We start with a nanobody of 124 residues, sitting with all three of its CDR loops against a patch of loops and strands on trans-3-hydroxy-L-proline dehydratase (LhpH) from Colwellia psychrerythraea. Every structure and binding effect I describe is computed, not measured.

Here is the target: MTKNIAQAAVKFEQWQPKIEQESYLTINSLECHTGGEPLRIITSGFPVLKGNTILAKANDCKQNYDQLRRALMFEPRGHADMYGAIITDAERDDSHFGAVFIHNEGYSSMCGHAVIALTKTAVESGVVARTGDVTQVVIDVPCGQIYAMAYSHNNVVKHVSFQCVPSFVYAKDQQVEVDGIGMVQFDIAYGGAFYAYVQASSLGLSLVPEQQEKLIAYGRKIKQAIIPQFEINHPTTAELSFLYGVIFIDDSPNQDVHSRNVCIFADGELDRSPTGSGVSGRIALHHAKQQIVLNETITIESILASSFSVRAIETVCFAGFDAVIPEVTGDAYVCGKGQWFINAEDPLKYGFLLR

And here is the starting binder: QVQLVESGGGLVQAGGSLRLSCAASEYSFTNYAMAWFRRAPGKEREFVAAISRQGGKTYYADSVKGRFTISRDHAKNTVSLQMNSLRPEDTAVYYCAIKYGTGMDSTPDQYDTWGQGTRVTVSA

Predicted complex (target, then binder):
């Protein structure tokens, strides 16, 4: 008996479903974060999604496999505010691959923190062959085609920049009465998703972790007040015609950065990153307000003091809008690999959220 | 897109053998059960055999039990059907099919993706 203690841990590690058990699904992932925002990259075991476009593939997942999204995003496999990406075939011949974005509440059209993590890991895993210190990665996402650049040093991707879709101001200088808050001033802009941008100080909010519950509560109320009063119409794609979230803006205590963003998206999820599509819409606002010129880079912090840099690199006309092409820069870290079991006999197999 | 490609069909005399193979392109189907169905001229598609996603369980139609063996190779992402002691009644187009999730099934409606089929002709 005295010589078997060291072997116990090895036997636990060697556990796997018995071949006689037909109740297990096995799903594998690569676990990342970008500026604190998690990304679970689903690498194998998810059903092959049908459709000729990324939007169609996302709809197939929603209609036929939404319980698998919940199983991977909710407890115990995931957590509140969990985020993921399902790797797909590219929609376009000149893209390397496609991605469907998933989270606790559902699906999103664009996710900048995910683009950064996917680009880093695509180069470091050899999905996209290195072309020197700078490697281009082209990803199809629900809102369009994303061109990303991986910047390497000694074969390690140190940071990623990506060009966003044409980003534009949808509505400026709007206001809405919000029950329990009062009159709220906002702008609406698109940077891969539509956001309402609100000055935090005008509502007595501070963009600090200690106020996360208040920020979530306010973000939900403001979003729900805006939706019935404003039509959100994407100029080319009806499925993208929705207000995705509210972004609170404020000055930063860090003198080396421009400002701080906190995005409350979906149904009360808080982005730990500065929100890539959010800073893209924001640079369009700053450019339209003549607060920034082309190629002027600003650095925007998250609630965790992680940062993205952003600039407008070009102006374009997009379906009648005066738009810009933003470039967003950030970094991601691989923090784990996962193998997840979903047992059909488990009454909690599709997960749960307790907050 | 997912494609299933059957191979190994042809003409064989009664009592002979054939081995059918079905390969899935590009994707791992670890969480898929795999099956063979067949369609004889003028008849509806009928179940032949199925194999569980882990390969630990198999199921056969009564008409082929003891003569046909289904197997799968996860590394090659393939399913095979070894057909021995063939009879003229086995003449059909043979289809492979896959089903995501739990369980094996003999009902065609339960299968998500189908191959185009491979013809087997058994002469008297």
């Amino acid at each position: 008996m005295t010589k078997n203690i060291a072997q116990a841990a090895v036997k636990f590690e060697q556990w796997q479903p018995k071949i006689e058990q037909e109740s297990y699904l096995t799903i594998n992932s690569l676990e990342c974060h970008t500026g604190g925002e998690p990304l679970r990259i689903i690498t194998s075991g998810f059903p092959v999604l049908k459709g000729n476009t990324i939007l169609a593939k996302a709809n197939d997942c929603k209609q036929n496999y939404d319980q698998l999204r919940r199983a991977l995003m909710f407890e115990p496999r995931g957590h509140a505010d969990m985020y993921g990406a399902i790797i797909t075939d590219a929609e376009r011949d000149d893209s390397h691959f496609g991605a469907v974005f998933i989270h606790n509440e559902g699906y999103s059209s664009m996710c900048g923190h995910a683009v950064i993590a996917l680009t880093k890991t695509a180069v470091e895993s050899g999905v996209v062959a290195r072309t020197g210190d700078v490697t281009q990665v082209v990803i199809d996402v629900p809102c369009g085609q994303i061109y990303a650049m991986a910047y390497s040093h000694n074969n390690v991707v140190k940071h990623v920049s990506f060009q966003c879709v044409p980003s534009f101001v949808y509505a400026k200088d709007q206001q809405v009465e919000v029950d329990g808050i009062g009159m709220v001033q906002f702008d609406i802009a698109y940077g891969g998703a539509f956001y309402a941008y609100v000055q935090a100080s005008s509502l007595g909010l501070s963009l600090v972790p200690e106020q996360q519950e208040k920020l979530i509560a306010y973000g939900r109320k403001i979003k729900q007040a805006i939706i019935p009063q404003f039509e959100i119409n994407h100029p080319t794609t009806a499925e993208l015609s929705f207000l995705y979230g509210v972004i609170f803006i404020d000055d930063s205590p860090n003198q080396d950065v421009h400002s701080r963003n906190v995005c409350i998206f979906a149904d009360g999820e808080l982005d730990r990153s500065p929100t890539g599509s959010g800073v893209s819409g924001r640079i369009a606002l700053h450019h339209a307000k003549q607060q920034i010129v082309l190629n002027e880079t600003i650095t925007i912090e998250s609630i965790l003091a992680s940062s993205f840099s952003v600039r407008a690199i070009e102006t374009v006309c997009f379906a009648g809008f005066d738009a810009v092409i933003p470039e967003v820069t950030g970094d991601a870290y691989v923090c784990g690999k996962g193998q997840w079991f979903i047992n059909a006999e488990d009454p909690l197999k599709y997960g749960f959220l307790l907050r | 897109q997912v494609q299933l490609v059957e191979s190994g069909g042809g003409l064989v005399q009664a009592g002979g053998s054939l081995r059918l193979s079905c390969a899935a392109s590009e994707y791992s189907f670890t969480n898929y059960a795999m099956a063979w169905f067949r369609r004889a001229p003028g008849k509806e598609r009928e179940f032949v055999a199925a194999i569980s996603r882990q390969g630990g369980k198999t199921y056969y139609a009564d008409s082929v039990k003891g003569r046909f063996t289904i197997s799968r190779d996860h590394a090659k992402n393939t399913v095979s059907l070894q057909m021995n002691s063939l009879r003229p009644e086995d003449t059909a187009v043979y289809y492979c099919a896959i089903k995501y999730g739990t369980g094996m099934d003999s009902t065609p409606d339960q299968y998500d993706t189908w191959g185009q089929g491979t013809r087997v002709t058994v002469s008297a």

Numbering runs sequentially along each chain, not by an antibody scheme. In CDR1, Tyr27 hydrogen-bonds to target Asp89, Asn31 to the backbone of target Thr26 and Gly45, and Tyr32 to the backbone of target Val48. In CDR2, Ser52, Arg53 and Lys57 gather around target Glu22. From CDR3, Tyr100 rests on target Phe46, Pro47 and Leu68. Each mutant is built on the best design so far, which I call the template.

Let's begin with p.Ser52His. Relative to the template, it is predicted to bind about the same. The CDR2 serine both touches and hydrogen-bonds to target Glu22, while histidine keeps only the touch. That bond appears dispensable, but the swap offers no advantage, so serine stays.

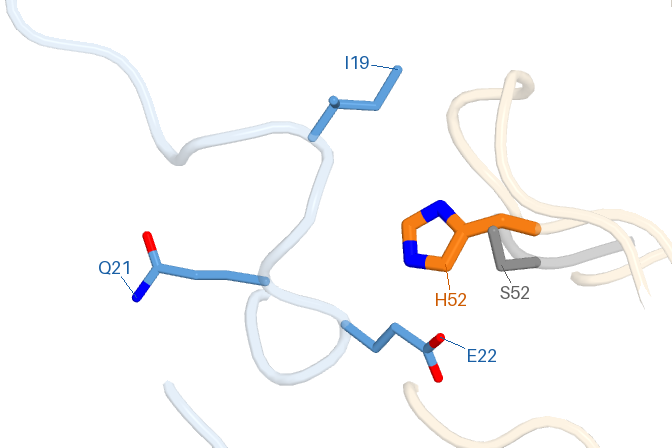
The p.Ser52His swap, with the old side chain in gray, the new one in orange, and target Ile19, Gln21 and Glu22 in blue. Each close-up shows one of several predicted models, with close polar atoms joined by dashes; only those that persist from model to model count as bonds in the text.

Next is p.Thr113Ser, in CDR3. There is reason to expect that it makes binding neither stronger nor weaker. Neither residue keeps steady contact with the target, so removing a methyl group presumably matters little. The template is unchanged.

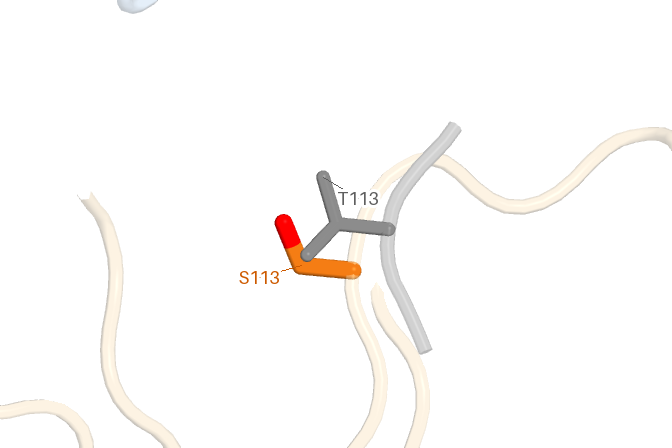
The p.Thr113Ser swap, with no target residue near enough to draw.

Now take p.Thr113Tyr. With this installed, the nanobody is predicted to be a far superior binder. Where threonine makes no lasting contact, tyrosine lies against target Val48 and Lys50 and hydrogen-bonds to the Val48 backbone. Binder Gln54 and Gly56 also pick up bonds to target Glu22, but they do so in the serine mutant too. The likely explanation is therefore reach: a long aromatic side chain spans a gap that small ones cannot. Tyr113 joins the template.

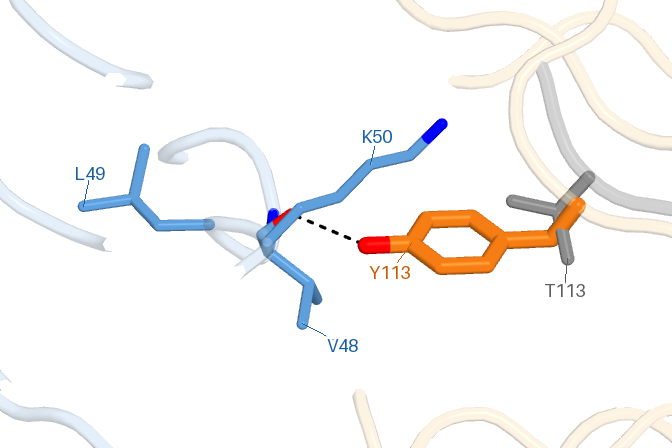
The p.Thr113Tyr swap beside target Val48, Leu49 and Lys50.

Back in CDR2, we have p.Arg53Glu. Its predicted standing against the template: it underperforms. Arginine forms a salt bridge with target Glu22, leans on Glu22 and Tyr24, and bonds to both their backbones. Glutamate retains only the bond to Tyr24, and binder Ser52 lets go of Glu22 as well. Placing a negative charge beside another plausibly loosens this loop's hold. We keep arginine.

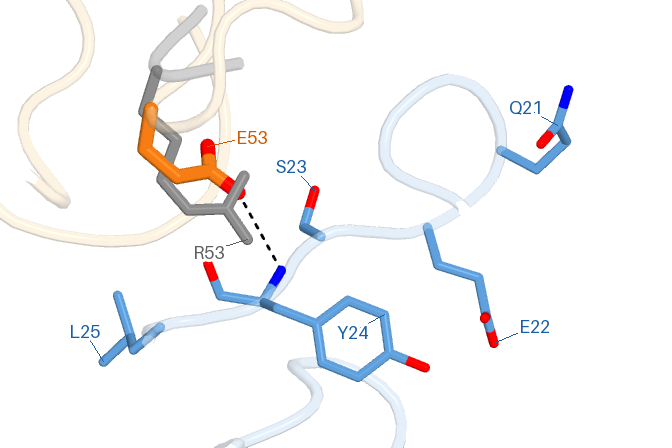
The p.Arg53Glu swap alongside the target stretch from Gln21 to Leu25.

If we make the double swap p.Thr102Met + p.Tyr113Met, binding is expected to be poorer. At position 102, in CDR3, methionine touches the same target residues as threonine: Ser23, Leu25 and Ala344. At 113, it gives up the tyrosine's contacts with target Val48 and Lys50. I suspect that loss, although this mutant cannot separate the two swaps. Neither is carried forward.

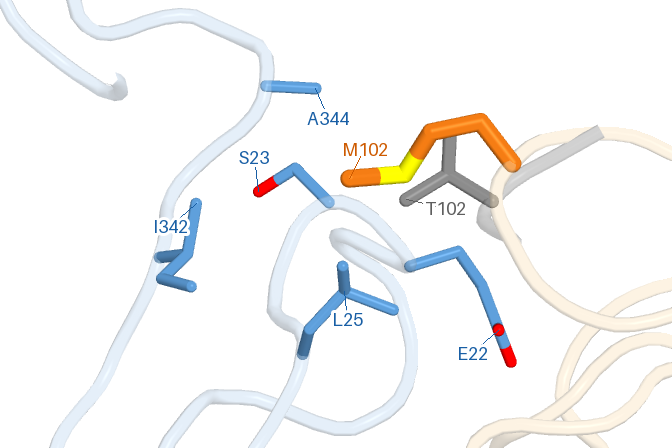
The p.Thr102Met swap near target Ser23, Leu25, Ile342 and Ala344.

Another CDR3 pair is p.Thr102Tyr + p.Asp112Val. Against the target, this form is predicted to perform far worse than the template. Beforehand, Thr102 sits on target Ser23, Leu25 and Ala344, and the backbone of Asp112 bonds to target Lys50. Afterwards, the binder cannot be placed reliably, so contacts cannot tell us why. Valine might disturb the loop's shape, or tyrosine might fit badly. We drop both.

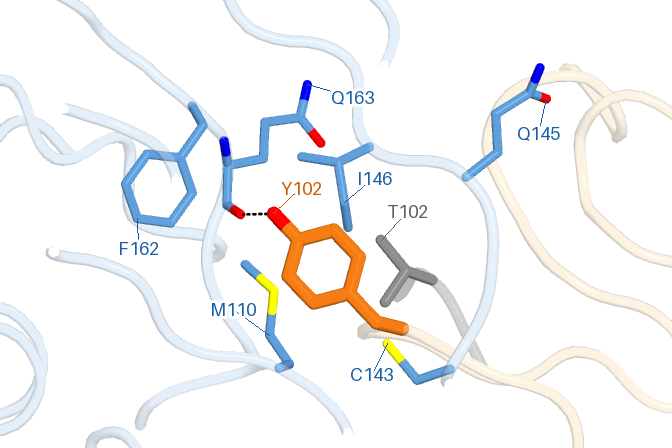
The p.Thr102Tyr swap, with the old binder overlaid on the new pose, near target Met110, Cys143, Gln145 and Phe162.

Now consider p.Ser28Asp + p.Thr102Trp. Relative to the template, this mutant is predicted to bind better. In CDR1, Ser28 has no steady partner, whereas aspartate touches target Ser44 and bonds to the backbone of target Gly45. Tryptophan keeps the threonine's contacts, bonds to the backbone of target Ser23, and extends to target Ile342, Asn343, Lys349 and Tyr350. Its broad ring system seems well suited to this partly hydrophobic surface. Both swaps add contacts and neither is tested alone, so the credit belongs to the pair, and both enter the template.

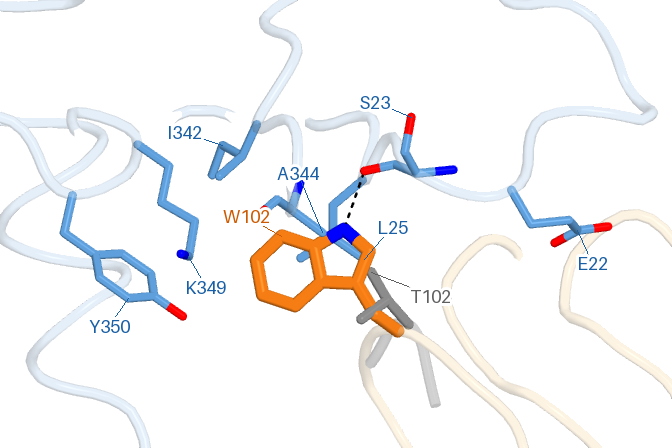
The p.Thr102Trp swap among target Ser23, Leu25, Ile342, Ala344, Lys349 and Tyr350.

For p.Gly55Gln, in CDR2, there is reason to expect little change in binding. Glycine only grazes target Glu22, while glutamine rests on Glu22 and Ile19 and bonds to the Ile19 backbone. However, binder Arg53 loses its salt bridge, so gains and losses may cancel. Glycine stays.

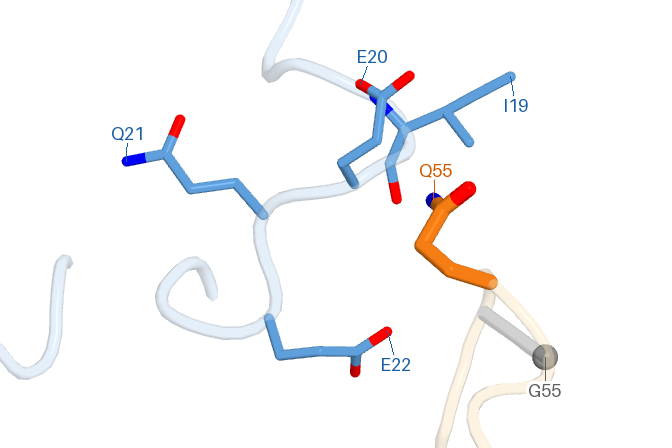
The p.Gly55Gln swap beside target Ile19, Glu20, Gln21 and Glu22.

One position earlier, with p.Gln54Asn installed, we expect an equivalent binder. Glutamine lies against target Ile19. The shorter amide keeps that contact and adds hydrogen bonds to the Ile19 backbone and to target Glu22. Such bonds may merely replace bonds to water, which would explain why they buy so little. We leave the template alone.

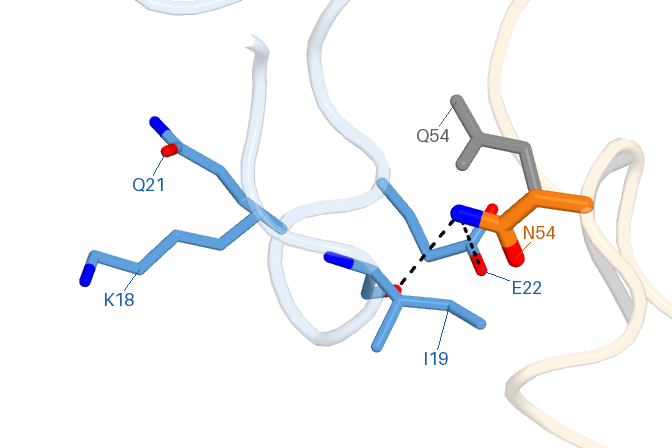
The p.Gln54Asn swap with target Lys18, Ile19, Gln21 and Glu22.

How does p.Gln54Ser stand against the template? By prediction, it matches it. Serine also preserves the contact with target Ile19 and bonds to its backbone and to target Glu22. Again, extra hydrogen bonds bring no evident benefit, and the swap is set aside.

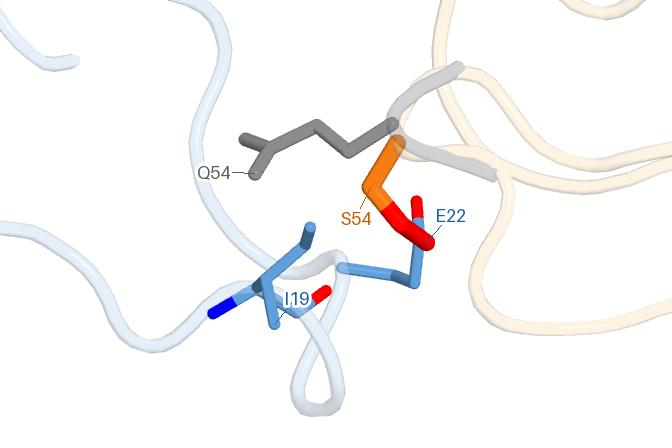
The p.Gln54Ser swap next to target Ile19 and Glu22.

If we make p.Gln54Thr, binding is expected to be slightly better. Threonine bonds to the same target partners as asparagine and serine, but it nestles against Glu22, where the template's glutamine rests on Ile19. Its branched shape may fit a little more snugly, though the contacts don't settle so small a difference. Thr54 goes into the template.

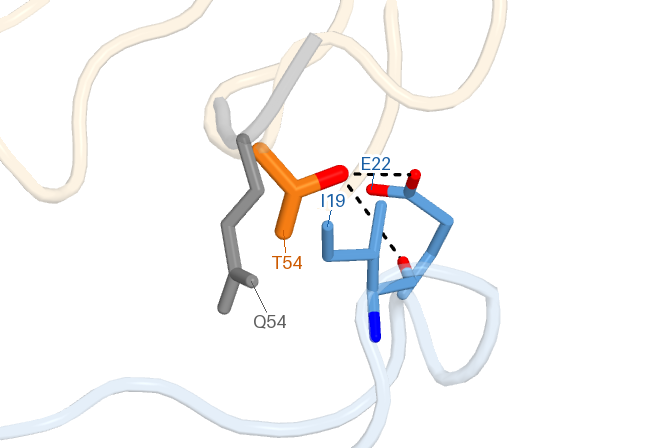
The p.Gln54Thr swap next to target Ile19 and Glu22.

Here is p.Tyr113Met on its own. Against the target, this form is modelled as performing worse than the template. Methionine touches target Val48, but lacks the tyrosine's bond to that residue's backbone and its contact with target Lys50. CDR1 contacts shift too, with Tyr27 leaving target Asp89. This supports our earlier suspicion: a flexible, greasy chain seems a poor substitute for a ring bearing a hydroxyl. Tyrosine stays.

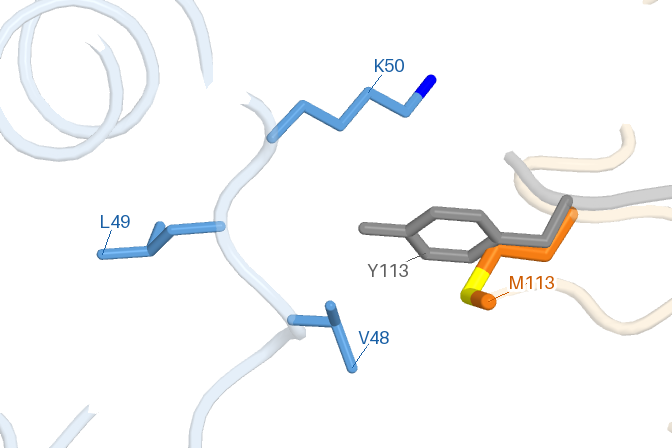
The p.Tyr113Met swap beside target Val48, Leu49 and Lys50.

Returning to CDR2, p.Gly56Gln is predicted to bind about the same as the template. Glycine just brushes target Ile19 and Glu22, and glutamine settles against Ile19. There seems to be room for a side chain here but little reward for one, so we keep glycine.

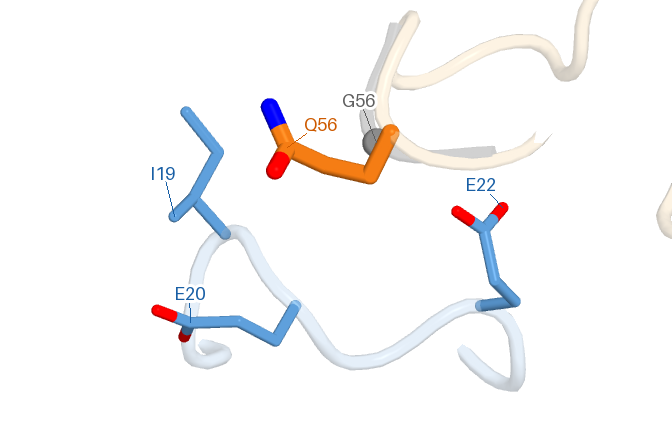
The p.Gly56Gln swap near target Ile19, Glu20 and Glu22.

In CDR1, we turn to p.Tyr32Thr. There is reason to expect that it weakens binding. Tyrosine hydrogen-bonds to the backbone of target Val48, while threonine holds no lasting contact. It also carries a hydroxyl, but is presumably too short to deliver it. Tyr32 remains.

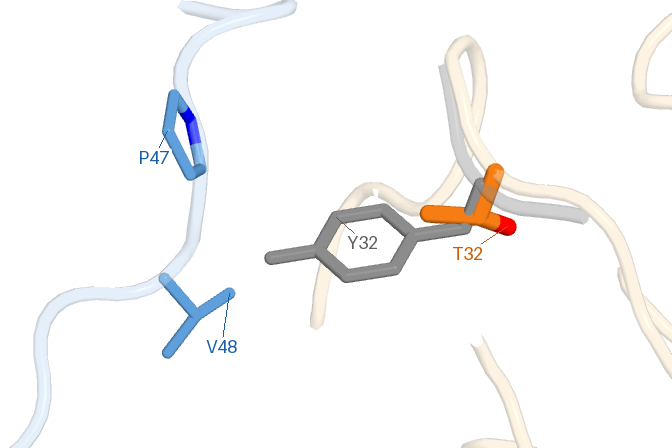
The p.Tyr32Thr swap with target Pro47 and Val48.

The best design in this series is therefore p.Ser28Asp + p.Gln54Thr + p.Thr102Trp + p.Thr113Tyr, predicted to bind far better than the start.

Here is its sequence: QVQLVESGGGLVQAGGSLRLSCAASEYDFTNYAMAWFRRAPGKEREFVAAISRTGGKTYYADSVKGRFTISRDHAKNTVSLQMNSLRPEDTAVYYCAIKYGWGMDSTPDQYDYWGQGTRVTVSA

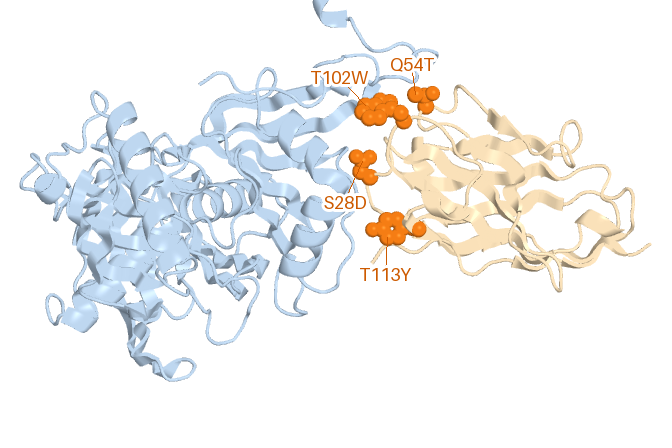
The whole final complex, with the target in pale blue, the binder in pale orange, and side chains that differ from the start as orange spheres.

So what does this target want? The predictions favor tyrosines at binder positions 32 and 113, long enough to bond to the backbone of target Val48. They favor arginine at 53, facing target Glu22, and the pairing of aspartate at 28 with a broad tryptophan at 102, which covers the target surface from Leu25 to Tyr350. Threonine at 54 is a slight preference, while the swaps tried at 52, 55 and 56 make little difference. The predictions argue against a negative charge at 53, a short side chain at 32, small residues or methionine at 113, and the combination of tyrosine at 102 with valine at 112.